Designing a minibinder against a HAD superfamily hydrolase

The target is a subfamily IA hydrolase of the HAD superfamily, from Lactobacillales.

Target sequence, possibly a single domain: MQYAIFDLDNTILDFDRAEAANLAAVFQHHGVTDIRRAENEYQAYNETVWQQIEQGADRDSLLDQRFQVFLGTLGITVDGPAVQQEYDQLLAHSYQVIPGAHELLRTLTNAGLTLLVGTNGIKHTQLSRLAGAHMTPYFDHIFISESIGYAKPNPHFFNAIHDQYPDMNATNTVMIGDSLRSDIAGAATVQLPSIWYNPQHVHNDTTIAPTYTVDNFKQLQKLLLTA

Starting binder sequence: MSRTRRFILFIYEEEDEDGRLRKMARLANVTTNPDGSVFELDVVEFDYDDDDYEVDPDKYTIVEADPDDEEAIRARAIELVR

Structure prediction before any mutation:
Amino acid sequence: MQYAIFDLDNTILDFDRAEAANLAAVFQHHGVTDIRRAENEYQAYNETVWQQIEQGADRDSLLDQRFQVFLGTLGITVDGPAVQQEYDQLLAHSYQVIPGAHELLRTLTNAGLTLLVGTNGIKHTQLSRLAGAHMTPYFDHIFISESIGYAKPNPHFFNAIHDQYPDMNATNTVMIGDSLRSDIAGAATVQLPSIWYNPQHVHNDTTIAPTYTVDNFKQLQKLLLTA
Amino acid sequence: MSRTRRFILFIYEEEDEDGRLRKMARLANVTTNPDGSVFELDVVEFDYDDDDYEVDPDKYTIVEADPDDEEAIRARAIELVR
């Protein structure tokens, strides 16, 4: 294996833990008294927001309103877009890592693999999170959907990576991520092998077939170094 | 085409609204072509805490810097990779 393309969120960086901390900070800042209860109620509400988005509702409008709507149910009046921006700024400064990620990346780099990032997100946010986690030097390049203009699973995202690394092919390159719809499906559109990082043992109830599945970084490291 | 990447960590202190000093950093990721020209330069700011993270001093050039001027940071990064 020569090239390993890593997803960031919930593969290398702990997005779920970052989100939990950022919600707590937003709620505390805006005067929520029972933060744990508010987080639980928010998560139930936020699932309905994402269901509407999946059904075709406008994403930016719903996200800009969600804090205003939710905090309103607690009797707190806020500027929805301003609080959404506050949350997004907190995420840009969220440096939580998946345990063992530093050791994995160091080992693969020392073994001579070229490590790349392939992430959906905002350039400034993802670069800040990598920098704050002290992970930037592990990666030869960081490919971000905002910069490319296409998001995973769109094949144009992966074509942009191939344009910078034209010797990439299915025998020397693998995509690694936690998202079947984004990472695994995207790799398939350009005939790249994939590794589904599945530490929670989620059942695959889709038709999307990863080339390999691992549930920890020890298995991932062994697979990358023996290929 | 063998490009070279350099990582320059500019560390500075910034005063918050309460007058407390907090450490900030800018990371300049400079990619140069074999002829020495800059292929790509990214600068990103983040909260720096040298007590919580293992910074590998062999991977970074560490520089104390002025907190306010990204354009000056970019110019310094280009000079440092010459």
């Amino acid at each position: 294996m020569q090239y390993a393309i890593f997803d960031l969120d919930n593969t290398i960086l702990d997005f779920d833990r970052a989100e939990a901390a950022n919600l707590a900070a937003v709620f505390q800042h805006h005067g929520v008294t029972d933060i744990r209860r508010a987080e639980n109620e928010y998560q139930a509400y936020n699932e309905t927001v994402w269901q509407q988005i999946e059904q075709g509702a406008d994403r930016d409008s719903l996200l800009d309103q969600r804090f205003q709507v939710f905090l309103g149910t607690l009797g707190i009046t806020v500027d929805g877009p301003a609080v959404q921006q506050e949350y997004d700024q907190l995420l840009a400064h969220s440096y939580q890592v998946i345990p063992g990620a530093h050791e994995l990346l160091r080992t693969l780099t020392n073994a001579g693999l070229t490590l790349l990032v392939g992430t959906n997100g905002i350039k400034h946010t993802q670069l800040s999170r990598l920098a704050g986690a002290h992970m930037t030097p592990y990666f030869d390049h960081i490919f971000i959907s905002e910069s490319i203009g296409y998001a995973k699973p769109n094949p144009h995202f992966f074509n942009a990576i191939h344009d910078q690394y034209p010797d990439m092919n299915a025998t020397n390159t693998v995509m690694i991520g936690d998202s079947l719809r984004s990472d695994i499906a995207g790799a398939a559109t350009v005939q790249l092998p994939s590794i589904w990082y599945n530490p929670q043992h989620v059942h695959n109830d889709t038709t999307i077939a990863p080339t390999y599945t691992v549930d920890n970084f020890k298995q991932l490291q062994k697979l990358l170094l023996t290929a | 085409m063998s490009r070279t990447r350099r990582f320059i960590l500019f560390i500075y202190e910034e005063e918050d609204e309460d007058g407390r000093l907090r450490k900030m950093a800018r990371l300049a990721n400079v990619t140069t072509n074999p002829d020495g020209s800059v292929f790509e330069l990214d600068v990103v700011e983040f909260d720096y805490d040298d007590d919580d993270y293992e910074v590998d001093p062999d991977k970074y050039t560490i520089v104390e810097a002025d907190p306010d001027d990204e354009e000056a940071i970019r110019a310094r990064a280009i000079e440092l990779v010459r």

All structures and binding effects described here come from computation, not from measurement.

1. The binder's loop residue Tyr60 rests against target Pro137. With leucine in place of Tyr60, does the binder bind more or less avidly than the parent, meaning the best design so far? Prediction: Less avidly, it seems. Leucine finds no lasting contact, and nearby binder loop contacts rearrange, with Lys59 leaving target Pro137 and Val55 meeting it. An aromatic ring probably suits the proline better here.

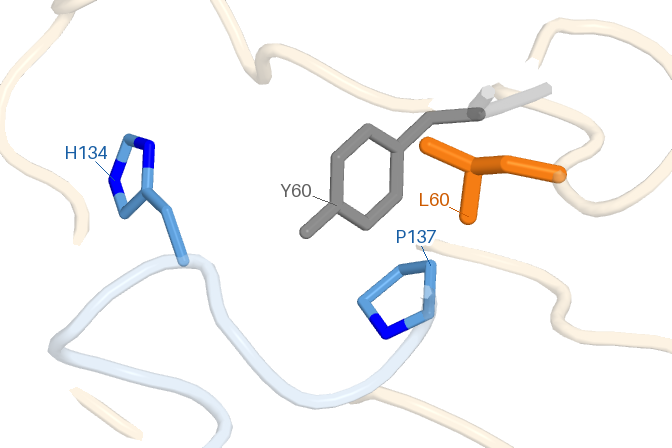
Leucine in place of Tyr60 near target His134 and Pro137, with the old side chain gray, the new one orange and target residues blue. Dashes in these pictures mark polar contacts in a single prediction; only those that persist from model to model count as bonds in the text.

2. Arg5, on the binder's first strand, hydrogen-bonds to the backbone of target Phe139 and Asp140 and lies against Asp140. Histidine in place of Arg5: keep or toss, binding-wise? Prediction: Toss; binding worsens greatly. The binder can no longer be placed reliably on the target. Histidine may be too short to supply arginine's hydrogen bonds.

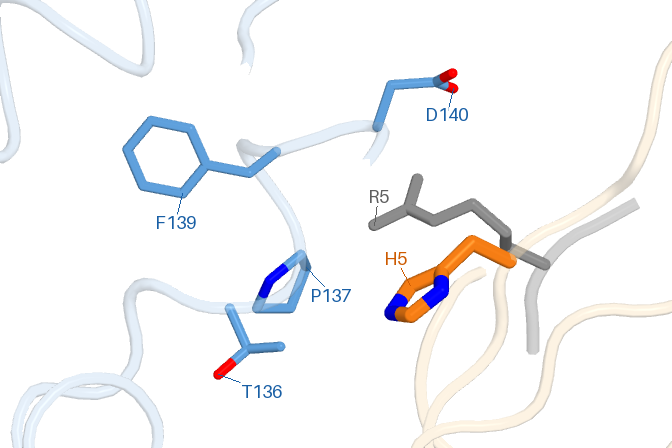
Histidine in place of Arg5, overlaid on the parent's pose, with target Thr136, Pro137, Phe139 and Asp140.

3. The parent still has Arg5 bonded to the target backbone. Does valine in place of Arg5 leave binding unchanged? Prediction: No, binding goes down. Valine touches target His141, and binder Glu40 gains a salt bridge with target Lys123. These apparently cannot make up for hydrogen bonds that a nonpolar side chain cannot form.

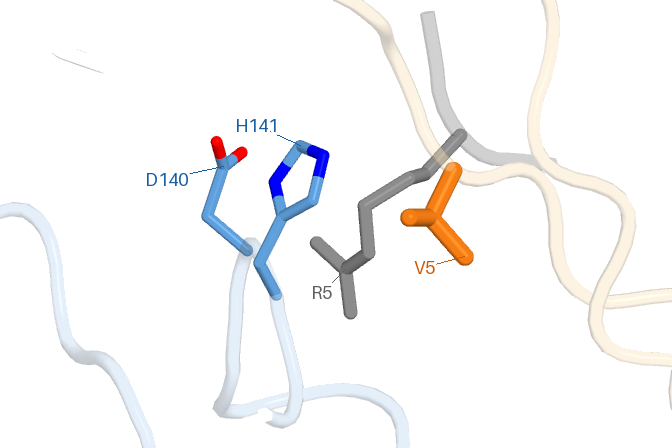
Valine in place of Arg5, with the parent overlaid on the new pose, near target Asp140 and His141.

4. Binder Leu41, on the third strand, has no regular target contact, while loop residue Lys59 touches target Pro137. Briefly: what do methionine in place of Leu41 and leucine in place of Lys59 do to binding? Prediction: They improve it, and this design becomes the parent. Met41 stays off the target, Leu59 lies against Pro137, and binder Tyr53 now reaches target His102. Leucine may suit the nonpolar proline ring better than lysine does, but neither replacement can be credited alone.

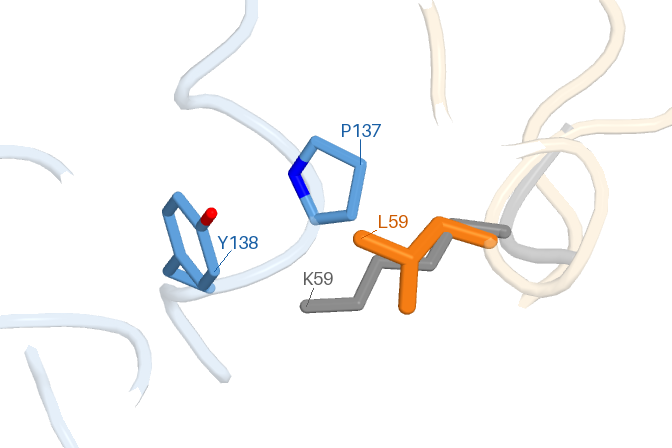
Leucine in place of Lys59, beside target Pro137 and Tyr138.

5. In the new parent, Arg5 still bonds to the backbone of target Phe139 and Asp140. What consequence does valine in place of Arg5 have here? Prediction: Binding becomes much weaker. This time valine holds no consistent target contact, which again suggests that arginine's reach and hydrogen bonds matter.

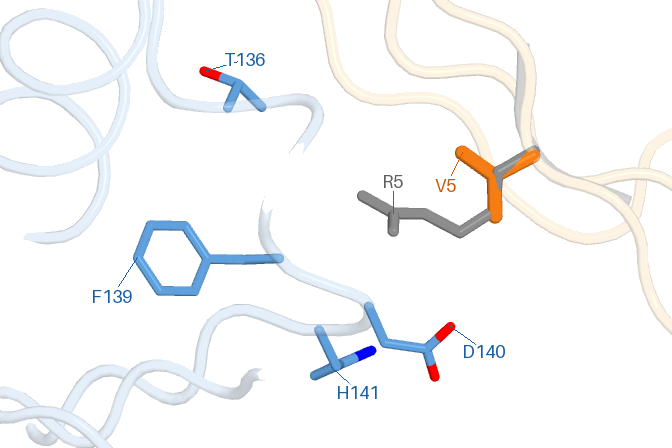
Valine in place of Arg5, with target Thr136, Phe139, Asp140 and His141.

6. Binder Leu59 sits against target Pro137. Is binding lost with methionine in place of Leu59? Prediction: No, it is roughly preserved, and the parent keeps leucine. Methionine touches target Tyr138 as well as Pro137, without evident benefit. Either nonpolar side chain seems adequate.

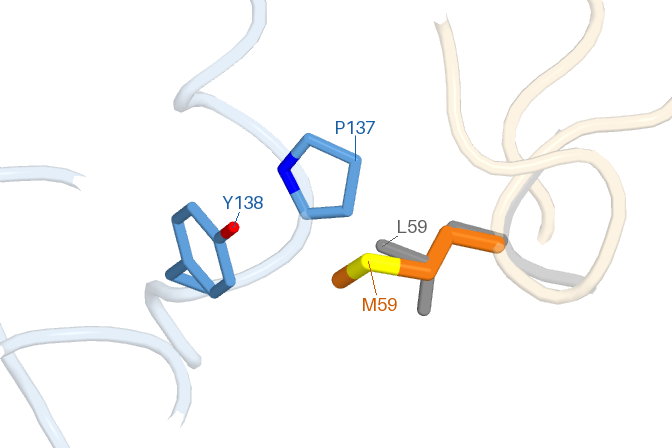
Methionine in place of Leu59, beside target Pro137 and Tyr138.

7. The binder's positively charged Arg5 lies against target Asp140. With glutamate in place of Arg5, does the binder bind more or less avidly? Prediction: Less avidly. Glutamate brings a negative charge near Asp140. Binder Leu59 gains contact with target Tyr138, but binder Glu45 loses its backbone hydrogen bond to target Ser128. Repulsion may contribute, although neutral valine fares worse still, so losing arginine is the likelier common cause.

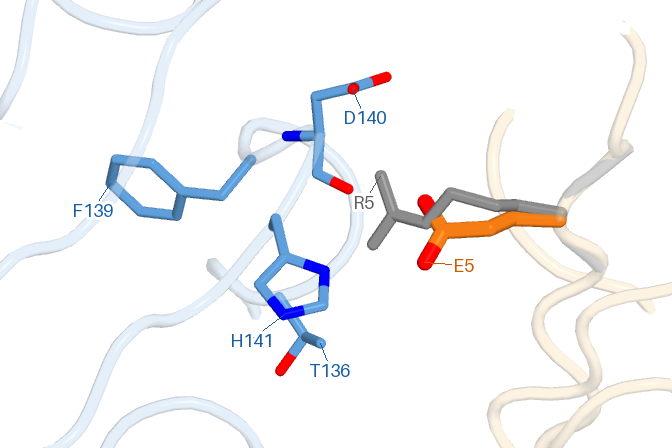
Glutamate in place of Arg5, with target Thr136, Phe139, Asp140 and His141.

8. Phe7, on the binder's first strand, covers target Thr136 and Pro137. Glutamate in place of Phe7: keep or toss? Prediction: Toss; binding worsens sharply. Glutamate retains only the contact with Pro137, and binder Asp47 no longer nestles against target Tyr95. A charged group is probably a poor substitute for a broad ring on this largely nonpolar patch.

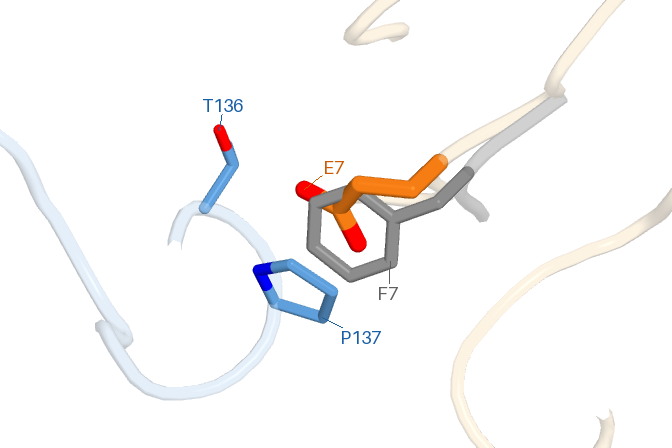
Glutamate in place of Phe7, beside target Thr136 and Pro137.

9. On the binder's third strand, Asp42 forms a salt bridge with target Lys123, and Val44 touches target Leu127. Do tryptophan in place of Asp42 and isoleucine in place of Val44 leave binding unchanged? Prediction: Yes, essentially, so neither is carried forward. Trp42 meets target Leu127 and Thr136, while Ile44 meets target His124, Leu127 and Ser128. The added packing may offset the loss of the salt bridge and of binder Glu45's backbone bond to Ser128.

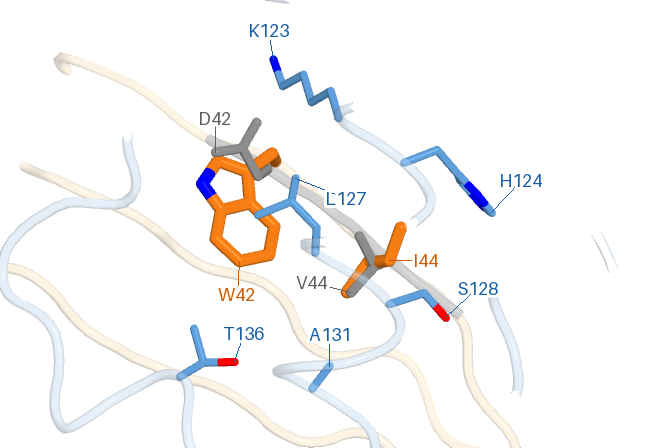
Tryptophan in place of Asp42 and isoleucine in place of Val44, with target Lys123, His124, Leu127, Ser128 and Thr136.

10. Leu27, on the binder's second strand, fits against target Ala131 and Thr136, and binder Tyr60 against target Pro137. Briefly: how do tyrosine in place of Leu27 and glutamine in place of Tyr60 affect binding? Prediction: They impair it severely. No trustworthy bound arrangement emerges. Tyrosine may crowd leucine's site, and glutamine removes the ring that seems useful in step 1, but their effects cannot be separated.

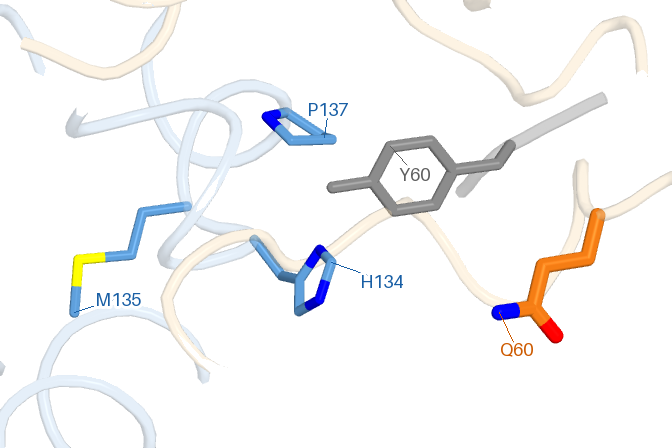
Glutamine in place of Tyr60, overlaid on the parent's pose, with target His134, Met135 and Pro137.

11. The backbone of the binder's third strand hydrogen-bonds to target Ser128 through Glu45 and to target Tyr95 through Asp47. Asp47 also leans on Tyr95 and bonds to target His93. What consequence do alanine in place of Glu45 and proline in place of Asp47 have? Prediction: Binding becomes far weaker. Ala45 only grazes Ser128, Pro47 rests on His93, and those hydrogen bonds vanish. Proline lacks a backbone amide hydrogen and may distort the strand, though alanine could share the blame.

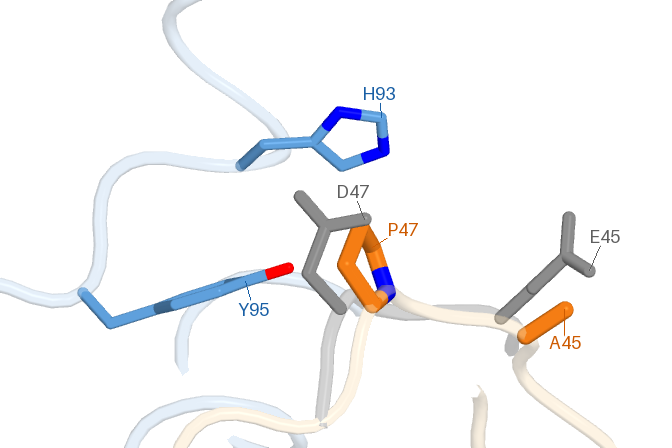
Alanine in place of Glu45 and proline in place of Asp47, with target His93 and Tyr95.

12. The parent's Asp47 engages target His93 through its side chain and target Tyr95 through backbone bonding and packing. Is binding lost with tyrosine in place of Asp47? Prediction: No, it is about the same, and the parent stands. Tyr47 lies against His93 and keeps the backbone bond to Tyr95, suggesting that the backbone matters more here than the acidic side chain.

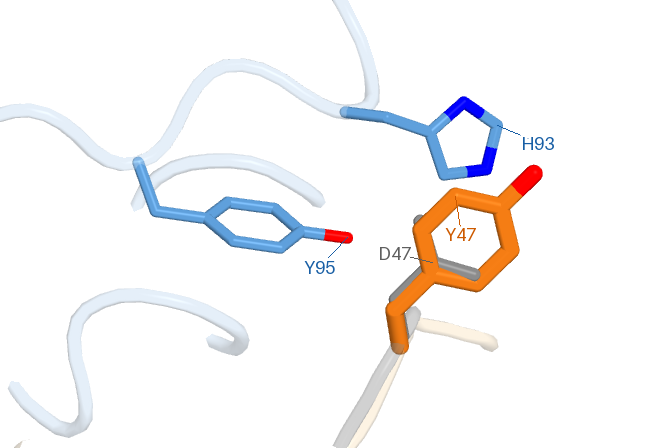
Tyrosine in place of Asp47, beside target His93 and Tyr95.

13. Phe46, on the binder's third strand, sits among target Tyr95, Ala131, Gly132 and His134. With tryptophan in place of Phe46, does the binder bind more or less avidly? Prediction: Far less avidly, it seems. The binder's position becomes too uncertain to assign contacts. The site plausibly fits a phenyl ring closely and lacks room for the larger indole.

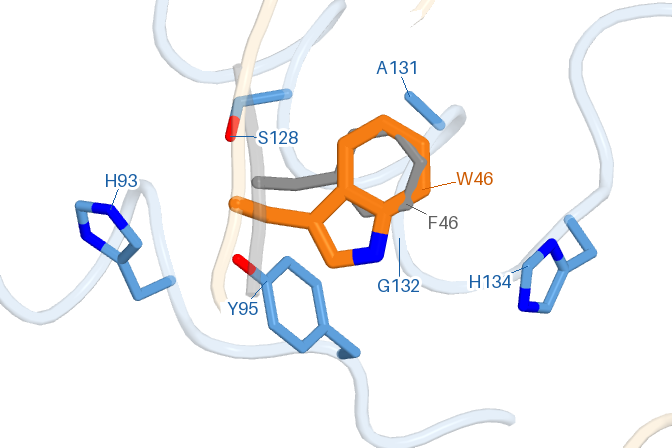
Tryptophan in place of Phe46, with target Tyr95, Ala131, Gly132 and His134.

14. Binder Asp47 hydrogen-bonds to target His93 and, through its backbone, to target Tyr95. Glutamine in place of Asp47: keep or toss? Prediction: Either. Binding is practically unaffected, and the parent retains aspartate. Gln47 gives up His93 but keeps the backbone bond and packing with Tyr95, again pointing to a tolerant side-chain position. Elsewhere, binder Tyr60 gains a bond to the backbone of target His134, while binder Glu45 loses its bond to target Ser128.

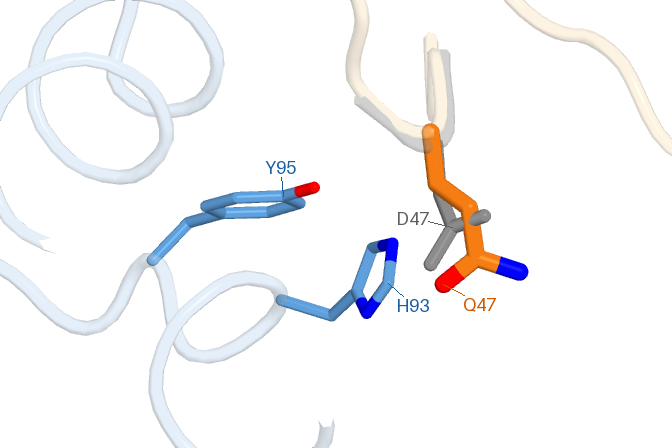
Glutamine in place of Asp47, beside target His93 and Tyr95.

15. Asp50 lies in a binder loop and makes no sustained target contact. Does proline in place of Asp50 leave binding unchanged? Prediction: No, binding goes up, and this design becomes the parent. Pro50 also stays off the target. However, binder Arg5 gains a hydrogen bond to the backbone of target Pro137, and binder Asp47 gains one to target Tyr95, while binder Tyr53 leaves target His102. Proline may help indirectly by stiffening the loop.

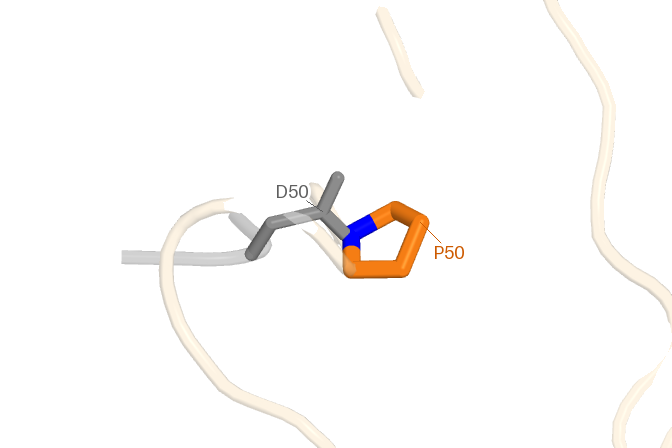
Proline in place of Asp50, with the earlier binder overlaid on the new pose and no target residue near enough to draw.

16. Binder Glu45 bonds through its backbone to target Ser128, and binder Asp47 bonds to target His93 and Tyr95. Briefly: what do glycine in place of Glu45 and proline in place of Asp47 do to binding? Prediction: They impair it greatly. Gly45 scarcely reaches Ser128, Pro47 touches Tyr95 without hydrogen bonding, and binder Arg5 loses its bond to target Pro137. Glycine and proline both tend to destabilize strands, so either or both may be responsible.

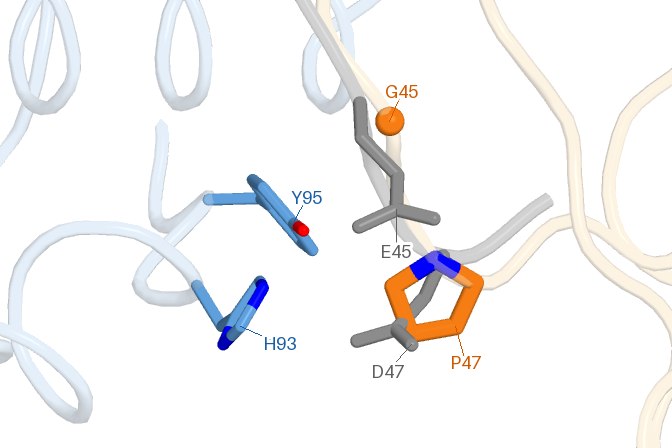
Glycine in place of Glu45 and proline in place of Asp47, with target His93 and Tyr95.

17. The parent's Arg5 bonds to the backbone of target Pro137 and Phe139 and forms a salt bridge with target Asp140. Its Val44 touches target Leu127 and Ser128. What consequence do tyrosine in place of Arg5 and histidine in place of Val44 have? Prediction: Binding becomes much weaker. The complex has no dependable modelled arrangement. Given the earlier steps, losing arginine could be enough, though polar histidine may also fit poorly against Leu127.

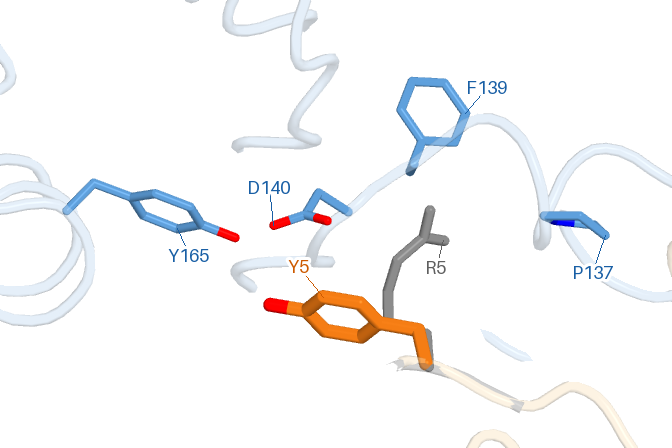
Tyrosine in place of Arg5, overlaid on the parent's pose, with target Pro137, Phe139, Asp140 and Tyr165.

18. The binder's loop residue Asp68 has no persistent target contact. Is binding lost with glutamate in place of Asp68? Prediction: No, it is more or less preserved, and the parent stays. Glutamate likewise remains clear of the target, and keeping the same charge away from the interface probably changes little.

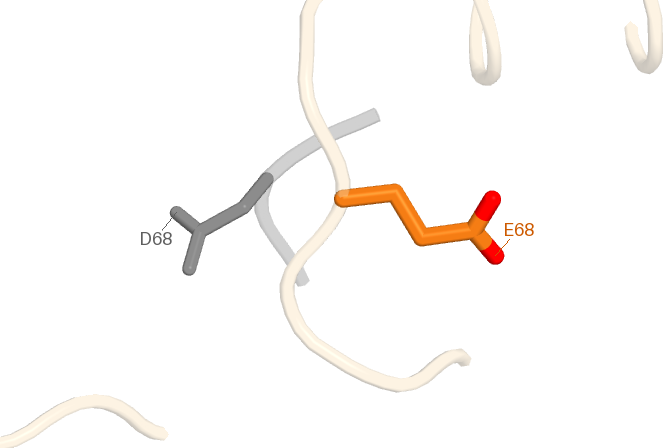
Glutamate in place of Asp68, with no target residue near enough to draw.

The best design comes from step 15 and is predicted to bind far better than the start. It carries methionine in place of Leu41, proline in place of Asp50 and leucine in place of Lys59.

Final binder sequence: MSRTRRFILFIYEEEDEDGRLRKMARLANVTTNPDGSVFEMDVVEFDYDPDDYEVDPDLYTIVEADPDDEEAIRARAIELVR

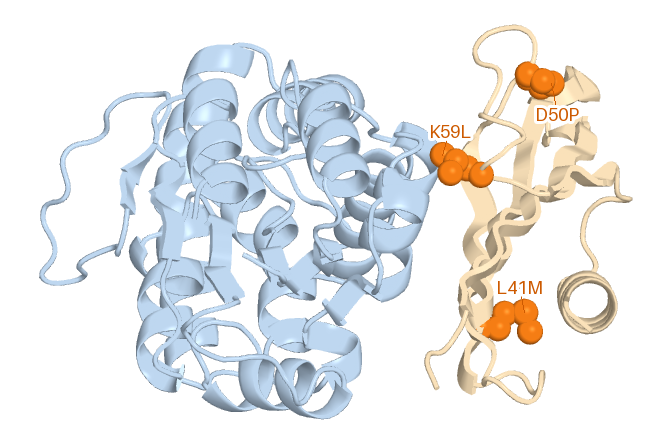
The final complex, with the target pale blue, the binder pale orange and side chains that differ from the start as orange spheres.

Against this target, the predictions favor arginine at binder position 5, where it reaches the target backbone and pairs with target Asp140. They favor phenylalanine at position 7, over target Thr136 and Pro137, and at position 46, among target Tyr95, Ala131 and Gly132. Around target Pro137, tyrosine suits binder position 60, and leucine or methionine suits 59. Binder position 47 accepts aspartate, tyrosine or glutamine, all of which keep the backbone bond to target Tyr95, while proline is favored at loop position 50. Binder Leu27, Asp42 and Val44 add packing and a salt bridge, but their individual needs are less certain because they change only in paired replacements.

The predictions argue against replacing binder Arg5, putting an acidic side chain at position 7 or enlarging Phe46 to tryptophan. They also disfavor proline at binder position 47 combined with alanine or glycine at 45, probably because the third strand needs to present an intact backbone to the target.